# Side-chain changes in a minibinder against Bacteroidota acylphosphatase

Target acylphosphatase: MIRYKVVITGKVQGVFFRKYALEKGRELQLTGWVCNQPDGSVLSMAQGTPEAVEAFIEWCRTGSPSAAVAAVYTEELPASSLPAFHIRN

Starting minibinder: MSELEELRIELKALLEDIVNYLKDKGYKRPRILSINEYIIYMEFGIYILEVNLKKGKVDIKNLRGEKIPDDIKKQLKHYFKEVGKIIKKIQ

Folding the sequences together gives this model.
């Protein structure tokens, strides 16, 4: 199990990014969460198998159908207990 | 967190995205006015809409304002179809 902090920039709010990220995270059986940030980016904490986390990060480079992703920044973190993938306030 | 509480958070996120979509299109003060089961009232710019989500449909009624631009109405129907799926799970 690995954990990544994922920051997605671009036209990524107001495009259902969190809704599609939630669907993808559940499909990949991830733990963690996704939220909108005040600076206009989307932040995710994604934890799972290396293959699942890599697939999630790759999906983030495209994002939701209406998204225009400019960049995806990632940072590996120590794995710990995280609930099933969900949208965070 | 209960399943119902999680669904309500998902619903809020979808509605926030619809509001932000309308802000990005340049409409003044888009906001959700009320939600009553399958009926949502909202406003943006000069428009006030009743959005009826019953039976897996999206019926938009313009209560105030002129005809909604076709591209905006089409995108709203698409977005509210996803909202309707969440509301169905909550009801």
């Amino acid at each position: 199990m690995i954990r990544y902090k994922v920051v997605i920039t671009g036209k990524v709010q107001g495009v259902f990014f969190r809704k599609y990220a939630l669907e993808k995270g559940r499909e990949l059986q991830l733990t963690g969460w996704v939220c909108n940030q005040p600076d206009g980016s989307v932040l995710s904490m994604a934890q799972g198998t290396p293959e699942a986390v890599e697939a999630f990060i790759e999906w983030c480079r495209t994002g939701s159908p209406s998204a225009a992703v400019a960049a995806v920044y990632t940072e590996e973190l120590p794995a710990s207990s995280l609930p099933a993938f969900h949208i965070r306030n | 967190m209960s399943e119902l509480e999680e669904l309500r958070i998902e619903l809020k996120a979808l509605l926030e995205d619809i509001v932000n979509y309308l802000k990005d299109k340049g409409y003044k003060r888009p906001r959700i006015l009320s939600i009553n089961e399958y009926i949502i009232y909202m406003e943006f710019g000069i428009y006030i809409l009743e959005v009826n989500l019953k039976k897996g449909k999206v019926d938009i009624k313009n209560l105030r304002g002129e005809k909604i631009p076709d591209d905006i109405k089409k995108q709203l129907k698409h977005y509210f179809k996803e909202v309707g799926k969440i509301i169905k799970k909550i009801q």

All structures and binding effects here were computed, not measured, and would need experimental confirmation.

## Step 1: A13M

According to the prediction, the A13M variant bound worse than the starting design, so it was dropped. Ala13, in the binder's first helix, made a backbone hydrogen bond to target Arg18 and rested against target Ile87. Methionine kept these contacts and also pressed on target Arg18 and Lys19, while the backbone of target Gly14 switched hydrogen-bond partners from binder Asp17 to Tyr79. The extra bulk may have shifted the helix.

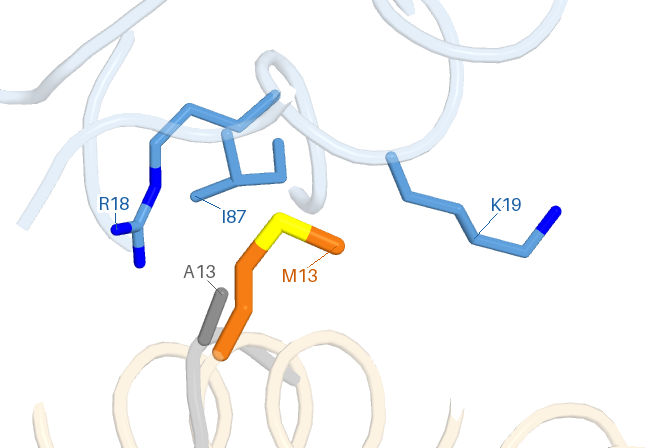
A13M beside target Arg18, Lys19 and Ile87, with the old side chain gray, the new one orange and target residues blue. Each close-up shows one of several predicted models, with close polar atoms joined by dashes; only those that persist from model to model count as bonds in the text.

## Step 2: E10L

With E10L, the binder was predicted to bind more strongly, and this became the parent sequence. Glu10, in the first helix, had touched target Leu22 and formed a salt bridge with target Arg26. Leucine gave up the bridge and lay against both Leu22 and Lys19 of the target. Covering their hydrocarbon portions was probably worth more than the charge pair, especially as binder Glu6 also paired with that arginine.

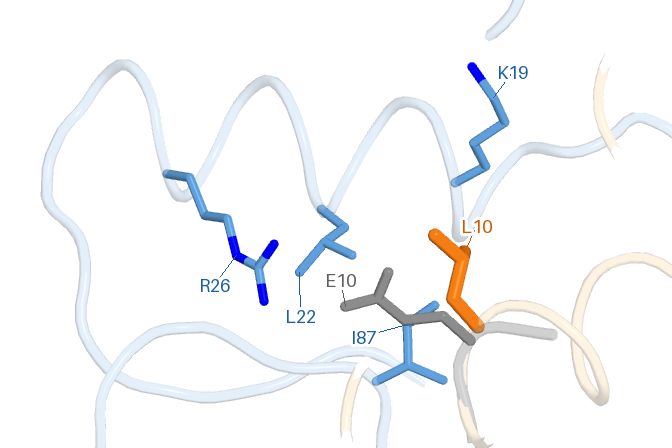
E10L with target Lys19, Leu22, Arg26 and Ile87.

## Step 3: H78F

Engineered into the parent sequence, H78F left predicted binding about the same and was not kept. His78, in the binder's second helix, had no consistent target contact. Phenylalanine only grazed target Tyr20, and binder Ala13 lost its contact with target Ile87. The more hydrophobic ring apparently found little to bury itself against.

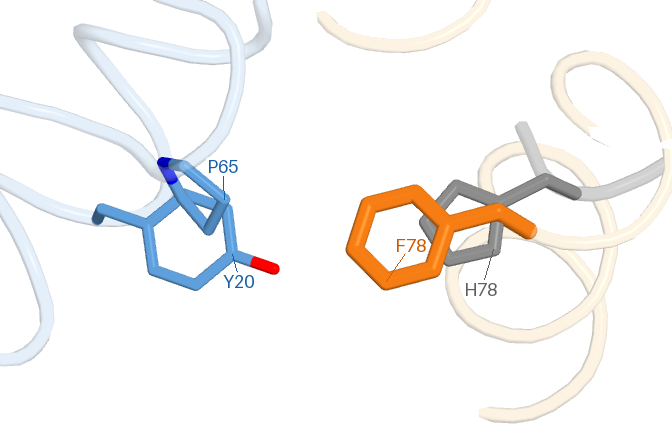
H78F near target Tyr20 and Pro65.

## Step 4: A13Q+E16L+D17A+E82W

This variant was predicted to bind far worse than the parent sequence and was discarded. Binder Glu16 and Asp17 had formed salt bridges with target Arg18, as binder Glu82 had with target Lys19. No reliable bound structure emerged, so the new contacts were unknown. Removing the acids facing this basic patch was a plausible cause, though no single change could be blamed.

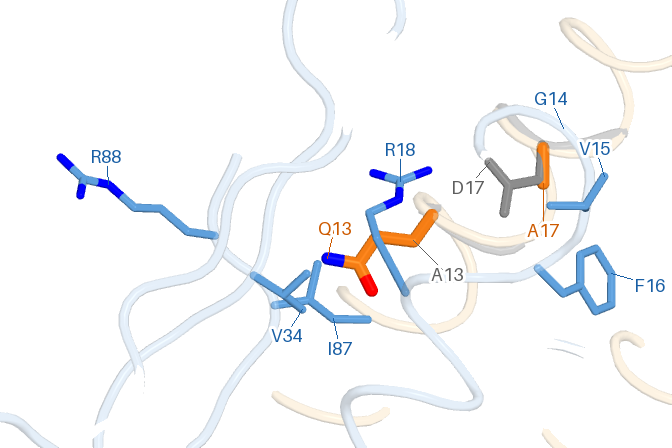
D17A and A13Q laid onto the earlier pose, near target Gly14, Phe16, Arg18 and Ile87.

## Step 5: I9L+E16Y+Y79W+E82V

Changed this way, the binder was expected to bind far less strongly, and the parent sequence stayed. The variant could not be placed with confidence. It lacked the acids at 16 and 82 that had paired with target Arg18 and Lys19. It also altered binder Ile9, which touched target Ile87, and binder Tyr79, which touched target Phe16 and hydrogen-bonded to the target's Gly14 backbone. Both charge and fit may have suffered.

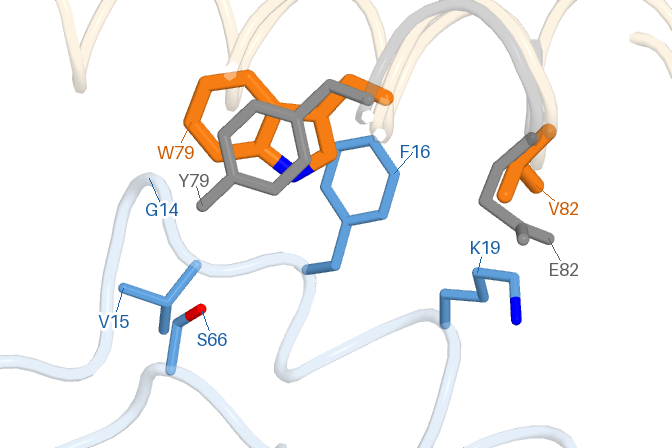
Y79W and E82V laid onto the earlier pose, near target Gly14, Phe16 and Lys19.

## Step 6: L14M+V83T

Together, L14M+V83T tightened predicted binding and were carried forward. In the binder's first helix, Met14 lay against target Phe16 and Lys19, as leucine had. In the second, Thr83 brushed target Phe16, where valine had made no lasting contact. Binder Glu82 stopped packing against target Lys19 but kept the salt bridge. Flexible methionine may have fitted the ring better, but the contacts changed little and neither change was tested alone.

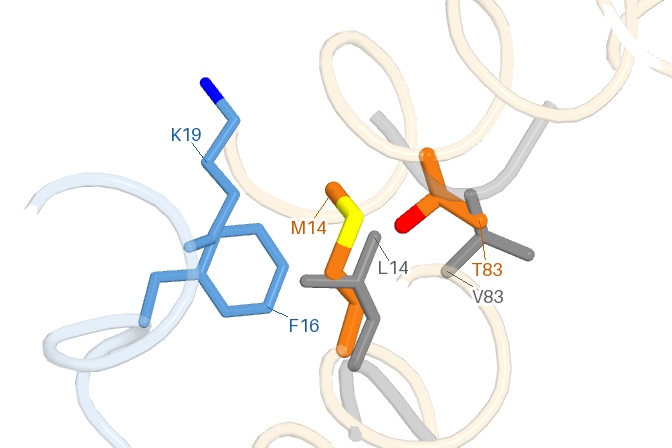
L14M and V83T with target Phe16 and Lys19.

## Step 7: A13S+Y79F

In the prediction, A13S+Y79F bound about as well as the parent sequence, which was retained. Binder Ser13 reproduced alanine's contacts with target Arg18 and Ile87. Binder Phe79 lost tyrosine's hydrogen bond to the target's Gly14 backbone but still leaned on target Val15 and Phe16. This suggested that the tyrosine hydroxyl was dispensable, unless the two changes offset each other.

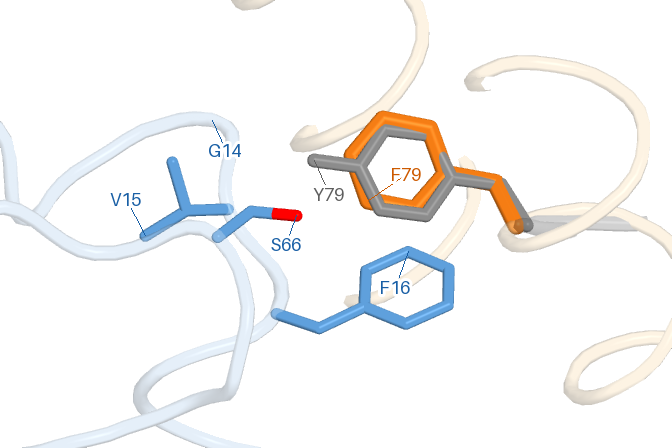
Y79F with target Gly14, Val15, Phe16 and Ser66.

## Step 8: E6Q+A13K+D17E+Y79L

With these changes, computed binding was far weaker, and none was kept. Binder Asp17 had hydrogen-bonded to the backbone of target Gly14 and Phe16 while pairing with target Arg18, an arrangement that longer glutamate might not fit. Binder Lys13 could have repelled that arginine, and Gln6 lacked the charge that had paired with target Arg26. Without a dependable model of the complex, these remained inferences.

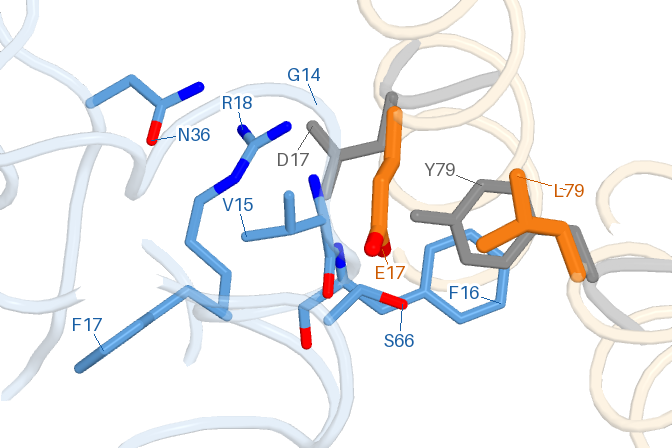
D17E and Y79L laid onto the earlier pose, around target Gly14, Val15, Phe16 and Arg18.

## Step 9: E82Y

On its own, E82Y greatly loosened predicted binding and was rejected. Glu82, in the binder's second helix, had touched target Phe16 and paired with target Lys19. Tyrosine instead met target Leu22 and Glu23. Binder Leu10 also lost target Lys19, and binder Asp17 and Tyr79 lost their hydrogen bonds to target Gly14. The glutamate therefore seemed to help hold the wider interface in register.

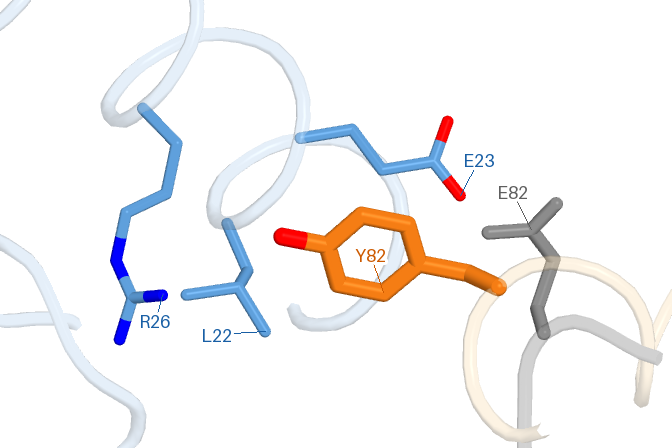
E82Y with target Leu22, Glu23 and Arg26, the old binder laid onto the new pose.

## Step 10: E6T+D17E+D24E+H78I

The prediction put this variant far below the parent sequence, so it was set aside. Its position on the target was unresolved. Binder Asp24 and His78 had only skimmed target Gln13 and Tyr20, respectively. The likelier causes were thus the loss of binder Glu6's bridge to target Arg26 and the lengthening of binder Asp17 against the target loop.

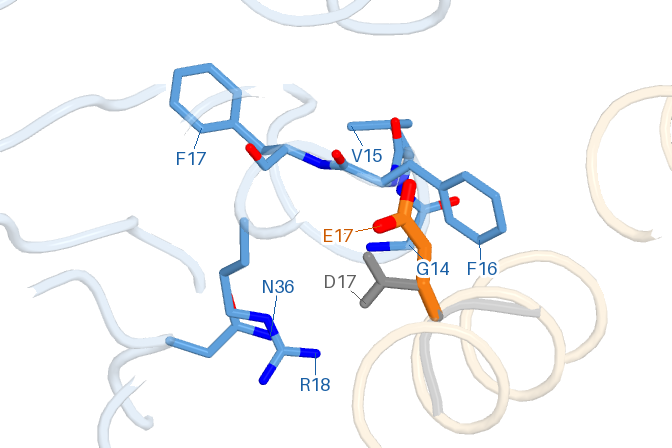
D17E laid onto the earlier pose, beside target Gly14, Phe16 and Arg18.

## Step 11: M1R+A13S+D24Q+Y79F

With these changes, the binder was predicted to bind more strongly, and all four entered the parent sequence. Binder Arg1 hydrogen-bonded to the backbone of target Ile87, whereas methionine had lacked a stable partner. Binder Gln24 hydrogen-bonded to the backbone of target Gln13, a residue the shorter aspartate had hardly reached. Binder Ser13 and Phe79 behaved as in step 7. Since that pair had been neutral, the gain probably came from M1R, D24Q or both.

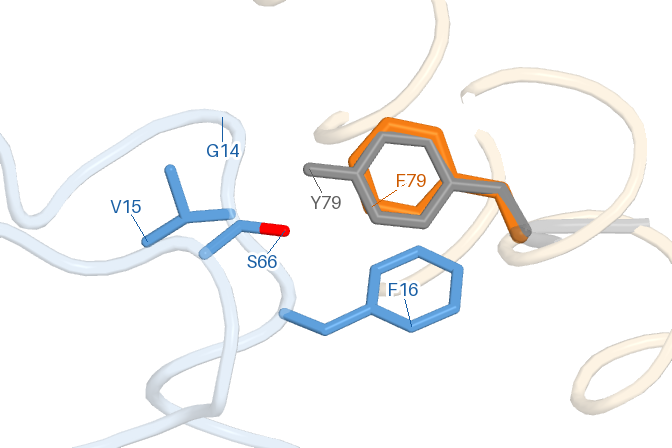
Y79F beside target Gly14, Val15, Phe16 and Ser66.

## Step 12: S13W+M14F+N20T+F79W

Built into the parent sequence, these changes sharply weakened modelled binding and were dropped. Binder Ser13 had sat against target Ile87, binder Met14 and Phe79 had flanked target Phe16, and binder Asn20 had just reached target Gly14. Larger aromatic side chains may have overfilled the interface, though there was no trustworthy bound structure to confirm it.

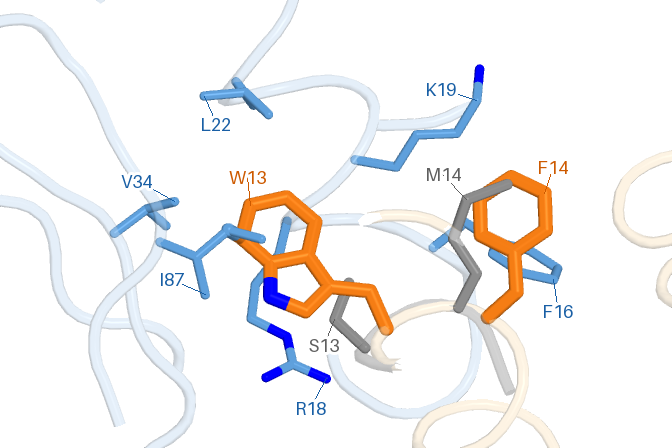
S13W and M14F with target Phe16, Arg18, Lys19 and Ile87.

## Step 13: S13Y+M14I+Y21S+E82G

According to the prediction, this variant bound far worse, and the parent sequence stood. No clear binding arrangement was found. Glycine at binder position 82 removed the partner of target Lys19 and may have destabilized the helix, while tyrosine at 13 could have crowded target Ile87. These readings agreed with steps 9 and 1, but the other changes could also have contributed.

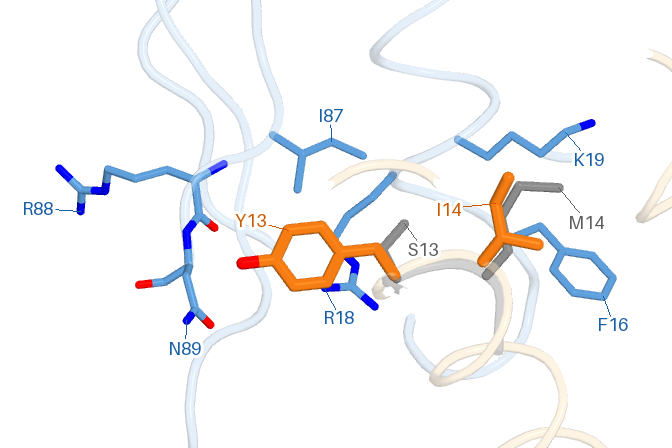
S13Y and M14I with target Phe16, Arg18, Lys19 and Ile87.

## Step 14: E6A+D17N

Carrying E6A+D17N, the binder was expected to bind far less strongly, so the pair was discarded. Binder Glu6 and Asp17 had formed salt bridges with target Arg26 and Arg18, respectively, and the variant had no convincing placement. Because asparagine is close to aspartate in size, the result pointed toward lost charge or altered hydrogen bonding, without showing which position mattered more.

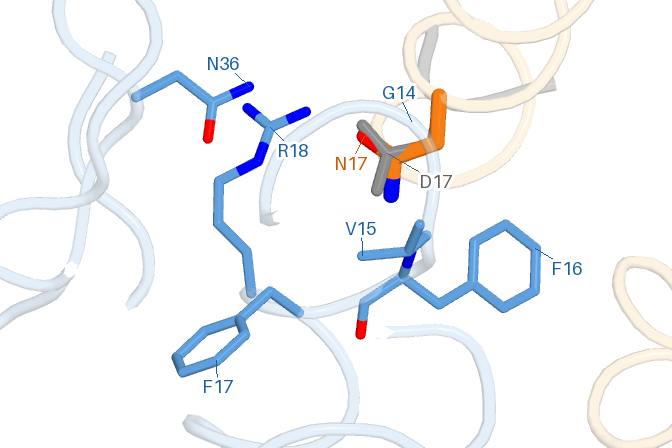
D17N laid onto the earlier pose, beside target Gly14, Phe16 and Arg18.

## Step 15: S13A+I86V

Introduced together, S13A+I86V roughly preserved predicted binding and were not adopted. Binder Ala13 met target Arg18 and Ile87 just as serine had, consistent with a backbone hydrogen bond that needed no hydroxyl. Position 86, in the binder's second helix, made no persistent target contact with either side chain.

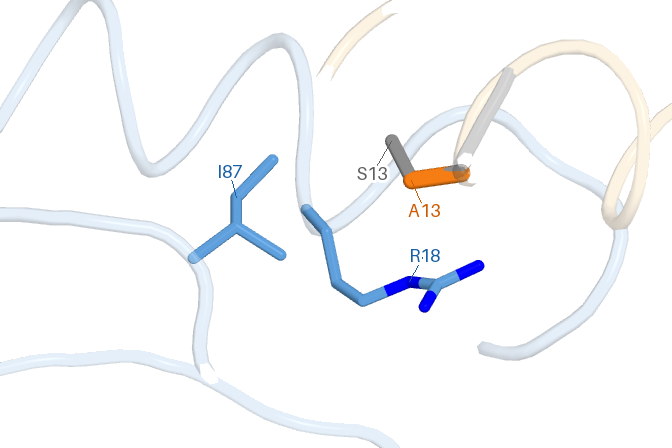
S13A with target Arg18 and Ile87.

## Step 16: E6Y+H78L+F79I+T83Y

This variant was computed to bind far worse than the parent sequence and was rejected. Its contacts could not be assigned reliably. It removed binder Glu6's charge opposite target Arg26 and binder Phe79's ring against target Val15 and Phe16. It also put a large residue at 83, where threonine had lightly touched target Phe16. Any of these might have hurt.

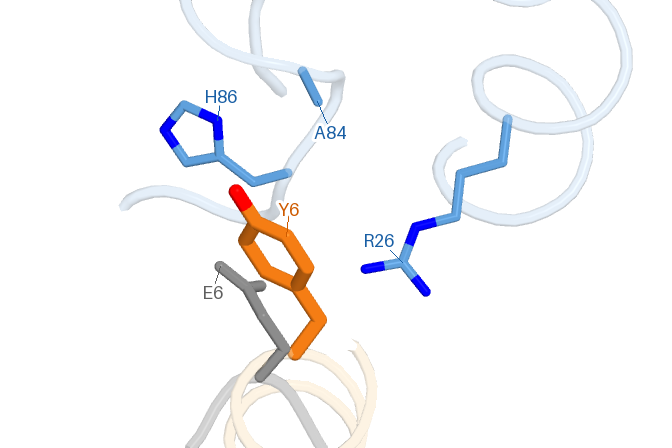
E6Y laid onto the earlier pose, near target Arg26, Ala84 and His86.

## Step 17: S13D+M14R+N20Y+F79D

With these changes, predicted binding was far weaker, and the parent sequence was kept. Binder Ser13 had rested on target Ile87, while binder Met14 and Phe79 had covered target Phe16. Burying charges against such nonpolar surfaces is usually costly and could explain the loss, although the variant gave no credible complex to inspect.

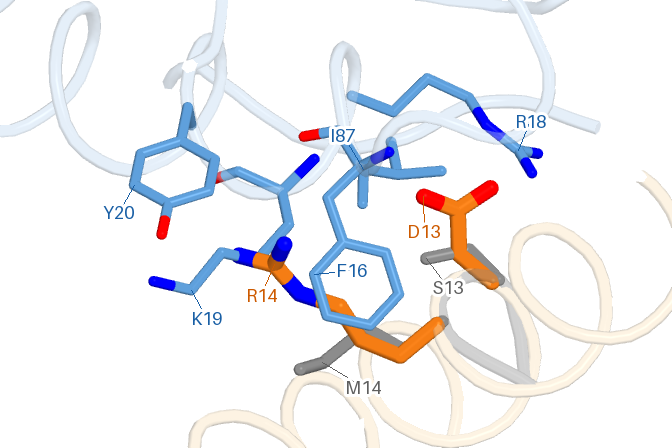
S13D and M14R laid onto the earlier pose, near target Phe16, Arg18, Lys19 and Ile87.

## The resulting design

The best design came from step 11 and carried M1R+E10L+A13S+L14M+D24Q+Y79F+V83T. It was predicted to bind far better than the starting design, with a confidently modelled interface.

Final sequence: RSELEELRILLKSMLEDIVNYLKQKGYKRPRILSINEYIIYMEFGIYILEVNLKKGKVDIKNLRGEKIPDDIKKQLKHFFKETGKIIKKIQ

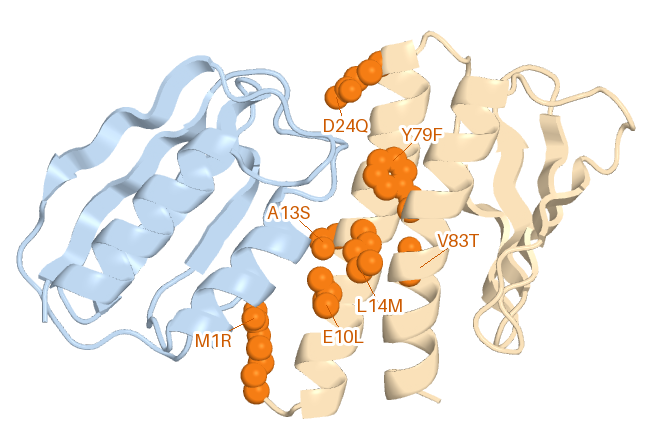
The final complex, with the target pale blue, the binder pale orange and side chains that differ from the start as orange spheres.

## What the predictions favored

The predictions favored acids facing the target's basic helix: binder Glu6 for Arg26, Glu16 and Asp17 for Arg18, and Glu82 for Lys19. Binder Asp17 also held the backbone of the adjoining target loop. Every variant that replaced one of these acids fared far worse, although only Glu82 was changed alone.

Among those charges, the models favored nonpolar packing. Leucine beat glutamate at binder position 10, against target Lys19 and Leu22, and binder Met14, Ile18 and an aromatic residue at 79, either phenylalanine or tyrosine, surrounded target Phe16. Binder Ile9 and a small residue at 13, alanine or serine, covered target Ile87. At the edges, binder Arg1 and Gln24 reached the target backbone and accompanied a predicted gain.

The predictions argued against bulk at binder position 13 and against losing Glu82. Less directly, from combined changes, they also argued against altering binder Asp17 or placing charges in the nonpolar cluster around target Phe16.